A nanobody against an acyl carrier protein from Pseudomonas

The target is a Pseudomonas acyl carrier protein, with the sequence: MLLVGFSVRFETEGKVIELLSDYFSMDYGVIVLGSSLVEDLYVDSIELLEIVMMLNDAFGIVLPEREVANLRVVDDICCLVWAEQSLIDN

The starting binder is a nanobody, with the sequence: EVQLVESGGGLVQPGGSLRLSCTASGMISGKYLMGWYRQAPGNQRELAATITSRGYTKYADSVKGRFTISRDKNTVYLQMNSLKPEDTAVYYCHLLALIRRGITPDYWGQGTQVTVSS

The two are predicted to dock like this:
């Protein structure tokens, strides 16, 4: 019973973490869903813009600026990406 | 202290091409986002294209496939191909520069007119 919905969300999370890990040049497992963008990853305003550009391109989406301003942890990014993917796929 | 020097505008027929350039004088290596906004008469200023110091790009949907932004050190170029009358606008160079954490001033050029008309 873990299968279809869990698998799709898990794939989004995995891809986001992979892209962020590549962006920050960090090894697998260092970035987790609870990682804080500011306190753990030290994201500055230019990096946030670059990360948004990277995610939009990789997923074929447009993350809303208002929601981007509210991102605090990696899981927030995953949720926003998944939500925007769901709008376009449907 | 940073100044933006723009060039490359002008009058061109539909289907033609122009190349804009913008040099940020006084800018040192670091993190930035640089590019072009445009404003047609009666409209609000809108993003046309932008590029970051690491090469990430963003384009307005209306120019994708026709405009290409590129950079060389502290100069950015906007290659505008297949120009249409709706591309007629004043194009403003924009620089968002990270001075230090929490301090990201932005700078604007004086604007370059691009006119696409038969």

The site is mostly helical and mixes acidic and hydrophobic side chains. On the target, loop residues Tyr42, Val43 and Asp44 lead into a helix bearing Ser45, Ile46, Glu47, Leu49, Glu50, Met53 and Met54, with Tyr23 and Val38 on the flanks. Numbering runs sequentially along each chain, without an antibody scheme.

In the starting binder's CDR1, Lys31 forms salt bridges with target Asp44 and Glu47, and Leu33 rests on Leu49 and Met53. In CDR2, Thr52, Arg54 and Tyr56 gather around target Glu50. In CDR3, Leu96, Leu98 and Thr104 cover the start of the helix. Every structure and outcome here is a computed prediction, and none comes from a lab measurement. Each variant is built on the current lead, the best design up to that point, and compared with it.

In the variant with Leu96 to Gly and Leu98 to Arg, the predicted bond with the target is far weaker than in the starting design. These CDR3 leucines lie against target Ile46 and Asp44, respectively, and the variant has no reliable docked arrangement. Glycine removes a hydrophobic side chain and arginine adds length and charge, but their effects cannot be separated.

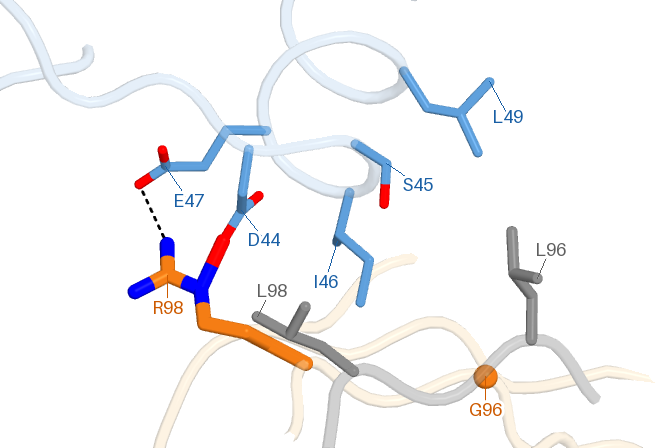
Leu96 to Gly and Leu98 to Arg near target Asp44 and Ile46, with old side chains gray, new ones orange and target residues blue. Only one of the repeated predictions is pictured each time, with dashes for its possible hydrogen bonds; some don't hold up in repeat predictions, and the text doesn't count them.

The binder bearing Ile103 to Thr is predicted to stick less well than the starting design. Neither side chain at this CDR3 position keeps a contact with the target. Elsewhere, binder Leu33 loses target Met53 and binder Leu96 loses target Ile46, so the effect may be indirect, perhaps through loop shape.

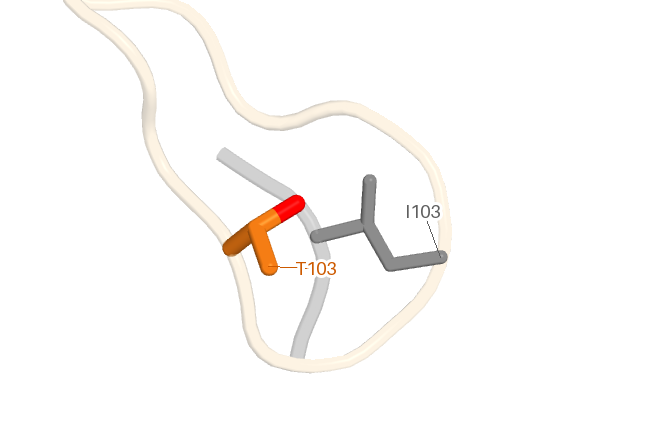
Ile103 to Thr, with no target residue close enough to draw.

Thr52 to Trp appears strongly unfavorable to modelled binding. The CDR2 threonine hydrogen-bonds to target Glu50 and fits against Met53, whereas with tryptophan the binder cannot be placed with confidence. The indole is probably too bulky for a position so close to the helix, and the hydroxyl is gone too.

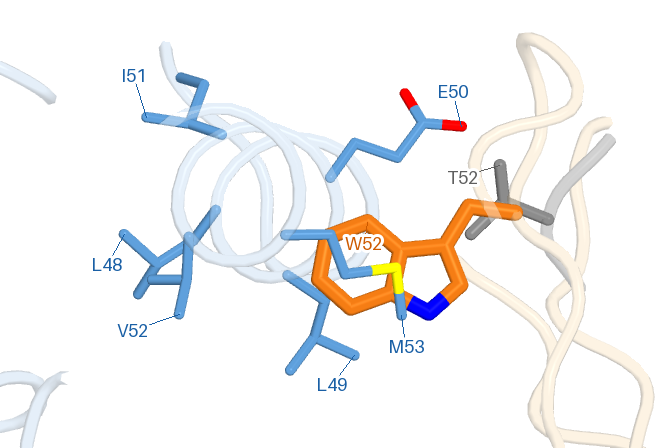
Thr52 to Trp, laid onto the earlier design's pose, near target Leu49, Glu50 and Met53.

After Arg101 to Val, the predicted affinity is lower. This CDR3 arginine only grazes target Tyr42, and valine makes no lasting contact. So faint a contact explains little, though a positive charge may be useful near this acidic surface. The starting design remains the current lead.

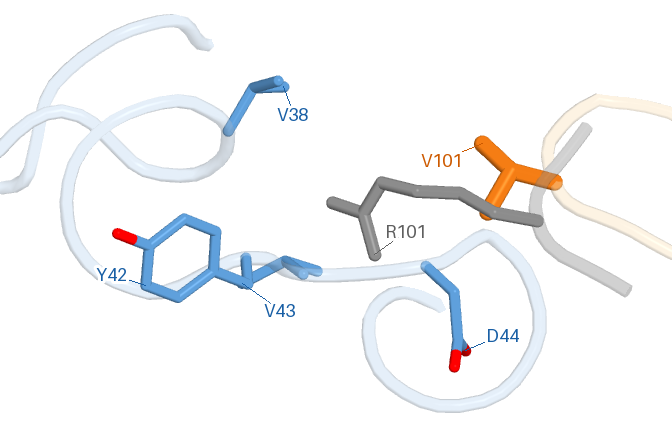
Arg101 to Val near target Val38, Tyr42 and Asp44.

In the Gly102 to Phe variant, modelled recognition of the target is better. Glycine makes no stable contact, while the new CDR3 ring lies on target Val38. Binder Arg101 now hydrogen-bonds to the Val38 backbone and meets Asp44, and binder Leu98 reaches Ile46, although Leu33 and Leu96 lose packing against the helix. The ring plausibly anchors the loop so that its neighbor can engage. This variant becomes the current lead.

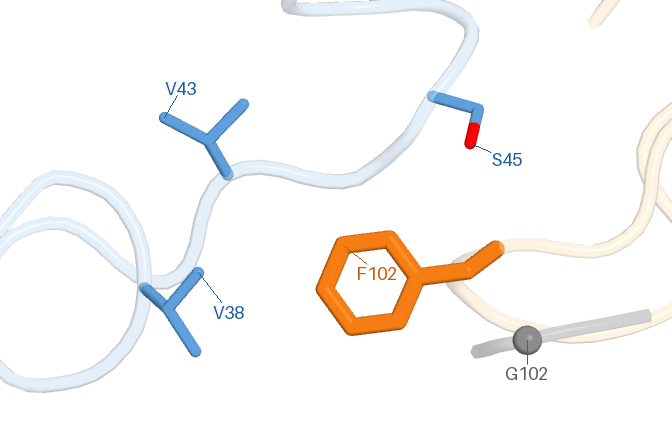
Gly102 to Phe near target Val38, Val43 and Ser45.

When you put Phe102 to Leu into the binder, predicted affinity falls sharply. The ring's contact with target Val38 gives way to a complex with no dependable geometry. Leucine is also hydrophobic, which suggests that shape matters here as well as greasiness.

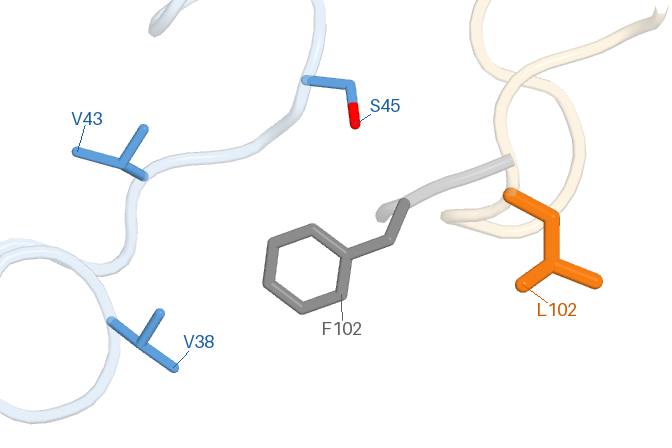
Phe102 to Leu, laid onto the earlier design's pose, near target Val38, Val43 and Ser45.

In the Phe102 to Gln variant, the computed bond with the target is much weaker than in the current lead. No convincing binding mode emerges. A flexible side chain ending in a polar amide is presumably a poor substitute for a flat ring against target Val38.

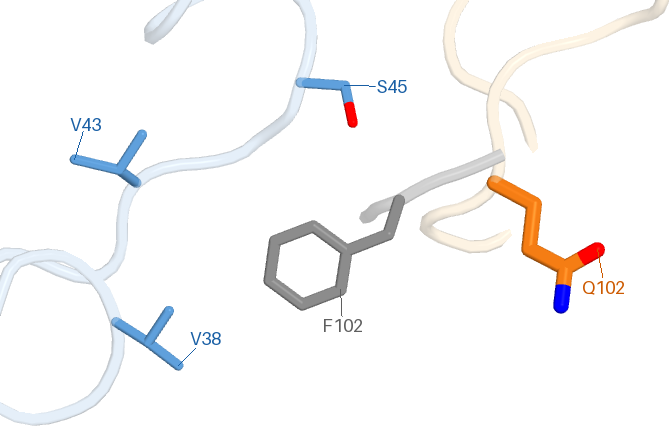
Phe102 to Gln, laid onto the earlier design's pose, near target Val38, Val43 and Ser45.

The binder bearing Tyr32 to Trp and Leu33 to Ala is predicted to stick about as well as the current lead. Both CDR1 positions are marginal in this lead: either ring at 32 brushes target Ile46, and alanine at 33 keeps light contact with Ile46 and Leu49 while missing Met53. Binder Lys31 gains packing on target Glu47, and binder Arg54 loses packing on Tyr23. The mutations may each be mild or may offset one another, and neither is kept.

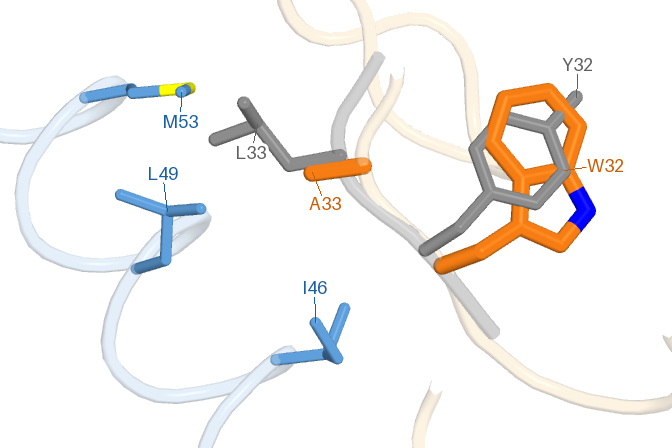
Tyr32 to Trp and Leu33 to Ala near target Ile46, Leu49 and Met53.

Tyr32 to Arg together with Arg101 to Lys seems highly unfavorable to predicted binding. In the current lead, Tyr32 is peripheral, but Arg101 hydrogen-bonds to the backbone of target Val38 and Val43, lies along Tyr42 and Asp44, and bonds to Ser45 through its own backbone. The variant's position on the target is uncertain. Lysine keeps the charge but lacks the guanidinium's spread of hydrogen-bond donors, a plausible cause, though the mutation at 32 could also be responsible.

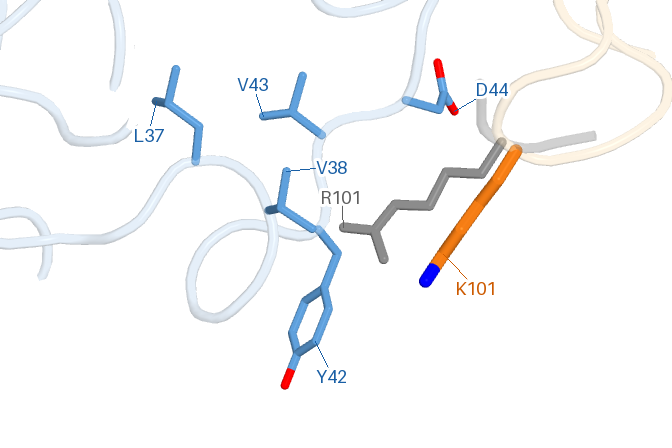
Arg101 to Lys near target Val38, Tyr42, Val43 and Asp44.

After Thr52 to Ser, the predicted affinity is higher. Serine keeps the hydrogen bond to target Glu50 and gives up threonine's contact with Met53, while binder Leu33 now settles against Ile46, Leu49 and Met53. Removing a methyl group may let the binder sit more snugly on the helix, consistent with the tryptophan result. Ser52 joins Phe102 in the current lead.

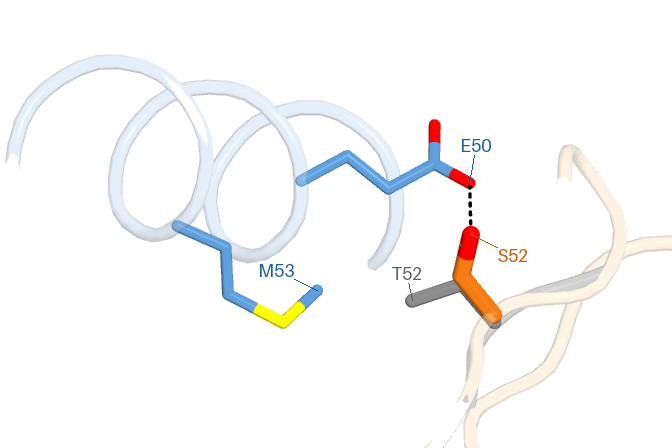
Thr52 to Ser near target Glu50 and Met53.

With Phe102 to Leu, now in the Ser52 background, modelled recognition is far poorer. Leucine fails to hold target Val38 or anything else. Binder Arg101 loses its hydrogen bond to the Val38 backbone and its packing on Tyr42, and binder Leu33 comes off Ile46. This supports the idea that the ring helps position its neighbor.

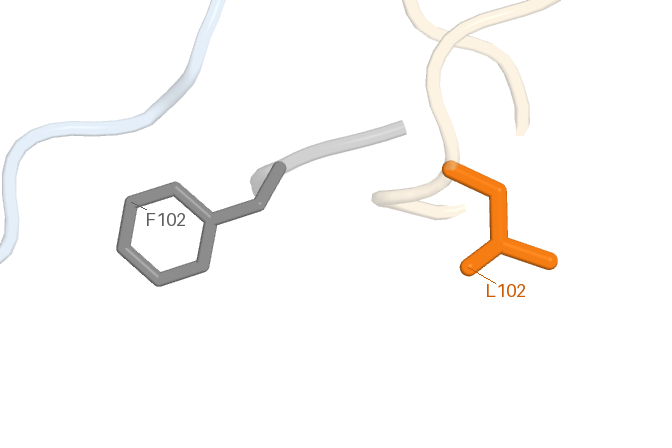
Phe102 to Leu, with the old binder laid onto the new pose and no target residue close enough to draw.

When you put Tyr56 to Trp and Leu98 to Val into the binder, computed affinity drops steeply. Tyr56 in CDR2 lies against target Tyr23, Glu50 and Met54, and Leu98 spans Asp44 and Ile46, but the variant yields no trustworthy complex. A larger ring might crowd the first patch, or a shorter side chain might fall short of the second.

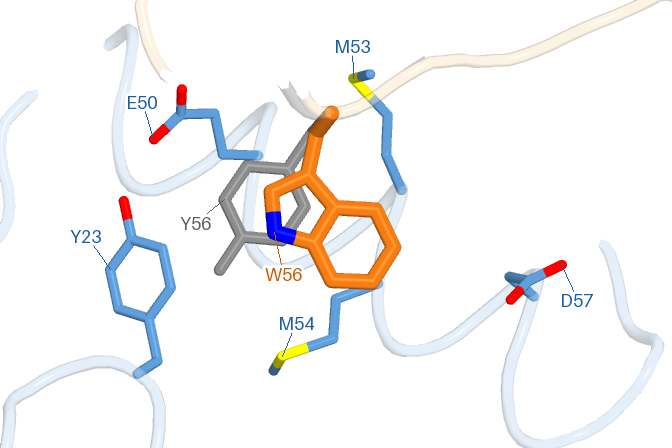
Tyr56 to Trp near target Tyr23, Glu50, Met53 and Met54.

In the Arg54 to Ile variant, the predicted bond is far weaker than in the current lead. This CDR2 arginine hydrogen-bonds to target Tyr23, including its backbone, and lies against Glu50. With isoleucine the docking is unresolved, possibly because a branched hydrocarbon offers neither charge nor hydrogen bonds beside a carboxylate.

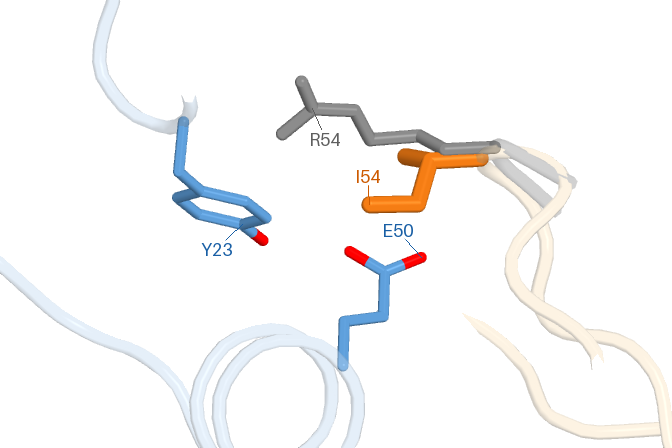
Arg54 to Ile, laid onto the earlier design's pose, near target Tyr23 and Glu50.

The binder bearing Phe102 to Thr is expected to stick much less well than the current lead. Threonine does not keep the contact with target Val38. As with leucine, binder Arg101 loses its hold on the Val38 backbone and Tyr42, and binder Leu33 leaves Ile46. Such different side chains giving the same losses points to the missing ring.

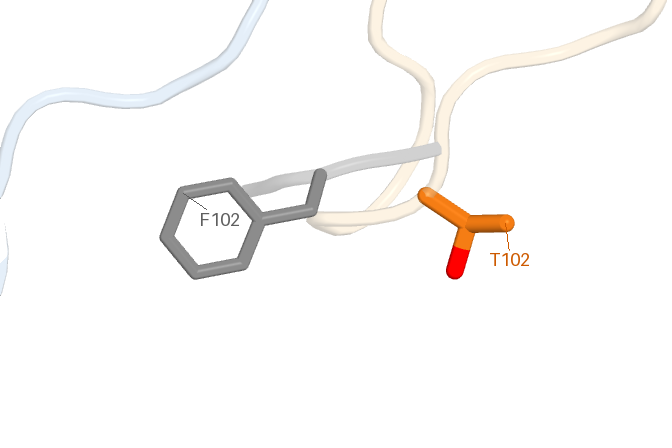
Phe102 to Thr, with the old binder laid onto the new pose and no target residue close enough to draw.

Leu98 to His looks very unfavorable to modelled binding. Leucine rests on target Asp44 and Ile46, and with histidine no clear docking is found. A rigid, polar ring probably suits Ile46 poorly. Unlike the earlier paired mutations at 98, this one shows that the position is sensitive by itself.

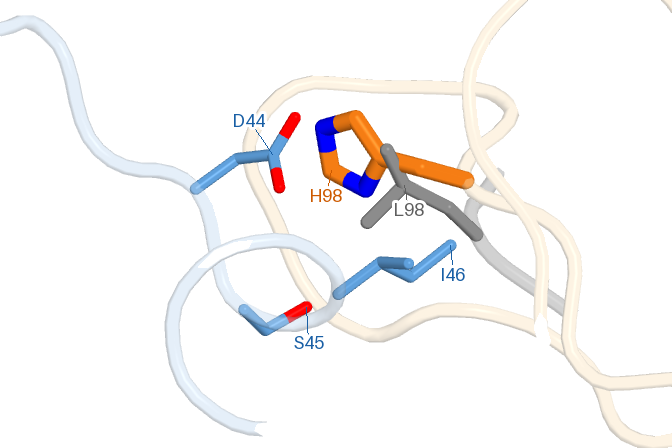
Leu98 to His near target Asp44, Ser45 and Ile46.

After Tyr32 to Phe, the predicted affinity is about the same. Either ring just skims target Ile46, so the hydroxyl appears to contribute little. The current lead keeps its tyrosine.

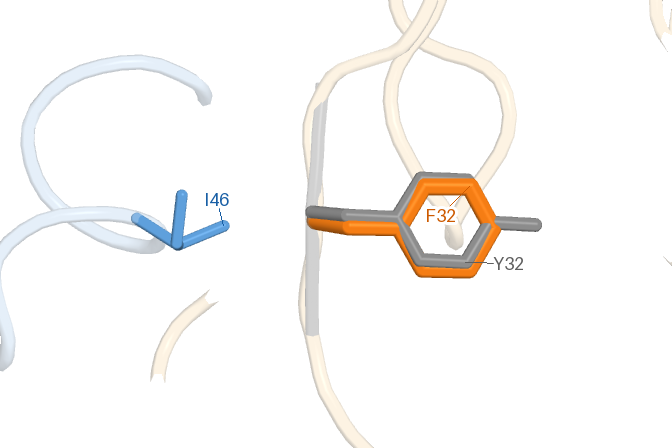
Tyr32 to Phe near target Ile46.

In the Arg54 to Val variant, computed recognition is much poorer. The arginine's contacts with target Tyr23 and Glu50 are replaced by an interface too uncertain to describe. Valine, like isoleucine, is short, branched and uncharged, which suggests that reach or positive charge matters here.

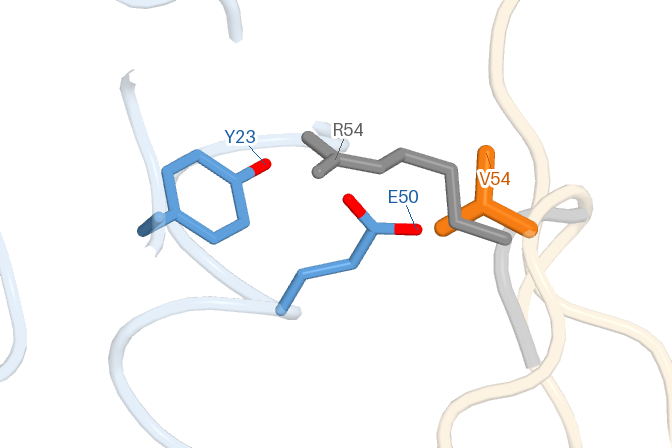
Arg54 to Val, laid onto the earlier design's pose, near target Tyr23 and Glu50.

When you put Lys58 to Trp into the binder, predicted affinity falls. Both side chains at this CDR2 position lean on target Met53, so the contacts do not explain the difference. The lost positive charge or the added bulk could be the cause.

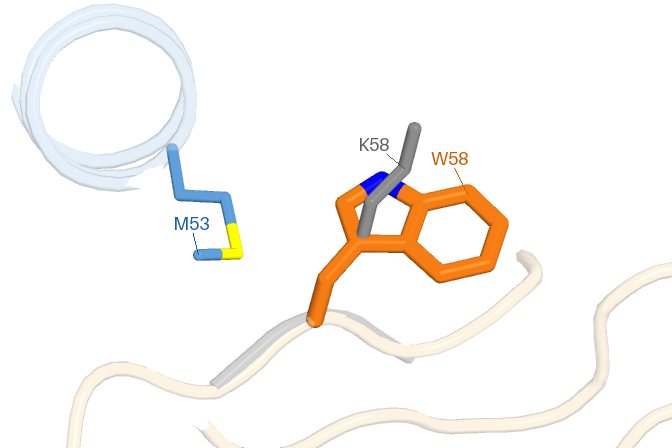
Lys58 to Trp near target Met53.

In the variant with Arg54 to Lys and Pro105 to Ala, the predicted bond is stronger than in the current lead. Lysine stays against target Glu50 but gives up all contact with Tyr23, which suggests that the charge matters more than those hydrogen bonds. Position 105 in CDR3 has no stable target contact before or after, though removing proline could relax the loop. The contacts do not account for the gain, and neither mutation can take the credit alone. Both are kept.

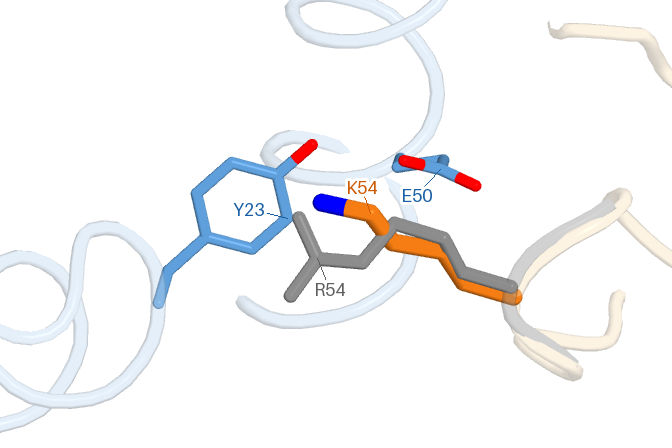
Arg54 to Lys near target Tyr23 and Glu50.

That variant is the best design overall, carrying Thr52 to Ser, Arg54 to Lys, Gly102 to Phe and Pro105 to Ala. Its interface is modelled with confidence, and it is predicted to bind far better than the starting design.

Its sequence is: EVQLVESGGGLVQPGGSLRLSCTASGMISGKYLMGWYRQAPGNQRELAATISSKGYTKYADSVKGRFTISRDKNTVYLQMNSLKPEDTAVYYCHLLALIRRFITADYWGQGTQVTVSS

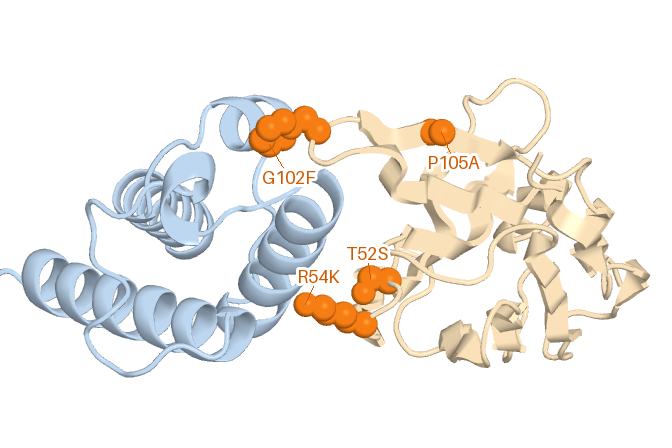
The final complex, with the target pale blue, the binder pale orange and the side chains that differ from the start as orange spheres.

The predictions favor a binder that covers the hydrophobic face of the target helix, meets its acidic residues with positive charge, and holds the loop before it. In CDR3, that means phenylalanine at 102 on target Val38, arginine at 101 bonding to the target backbone, and leucine at 98 over Asp44 and Ile46. In CDR2, it means a small hydroxyl side chain at 52 and a long, positive one at 54, both facing target Glu50, with lysine at 58 beside Met53. Binder Lys31 retains its salt bridges to Asp44 and Glu47, and Leu33, Tyr56, Leu96 and Thr104 complete the packing, though none of these is tested alone. Position 32 appears to tolerate other aromatic rings.

The predictions disfavor tryptophan at 52 or 58, branched hydrophobic residues at 54, histidine at 98, valine at 101, and leucine, glutamine or threonine at 102. They also disfavor threonine in place of Ile103, so even a CDR3 residue that stays off the target deserves care.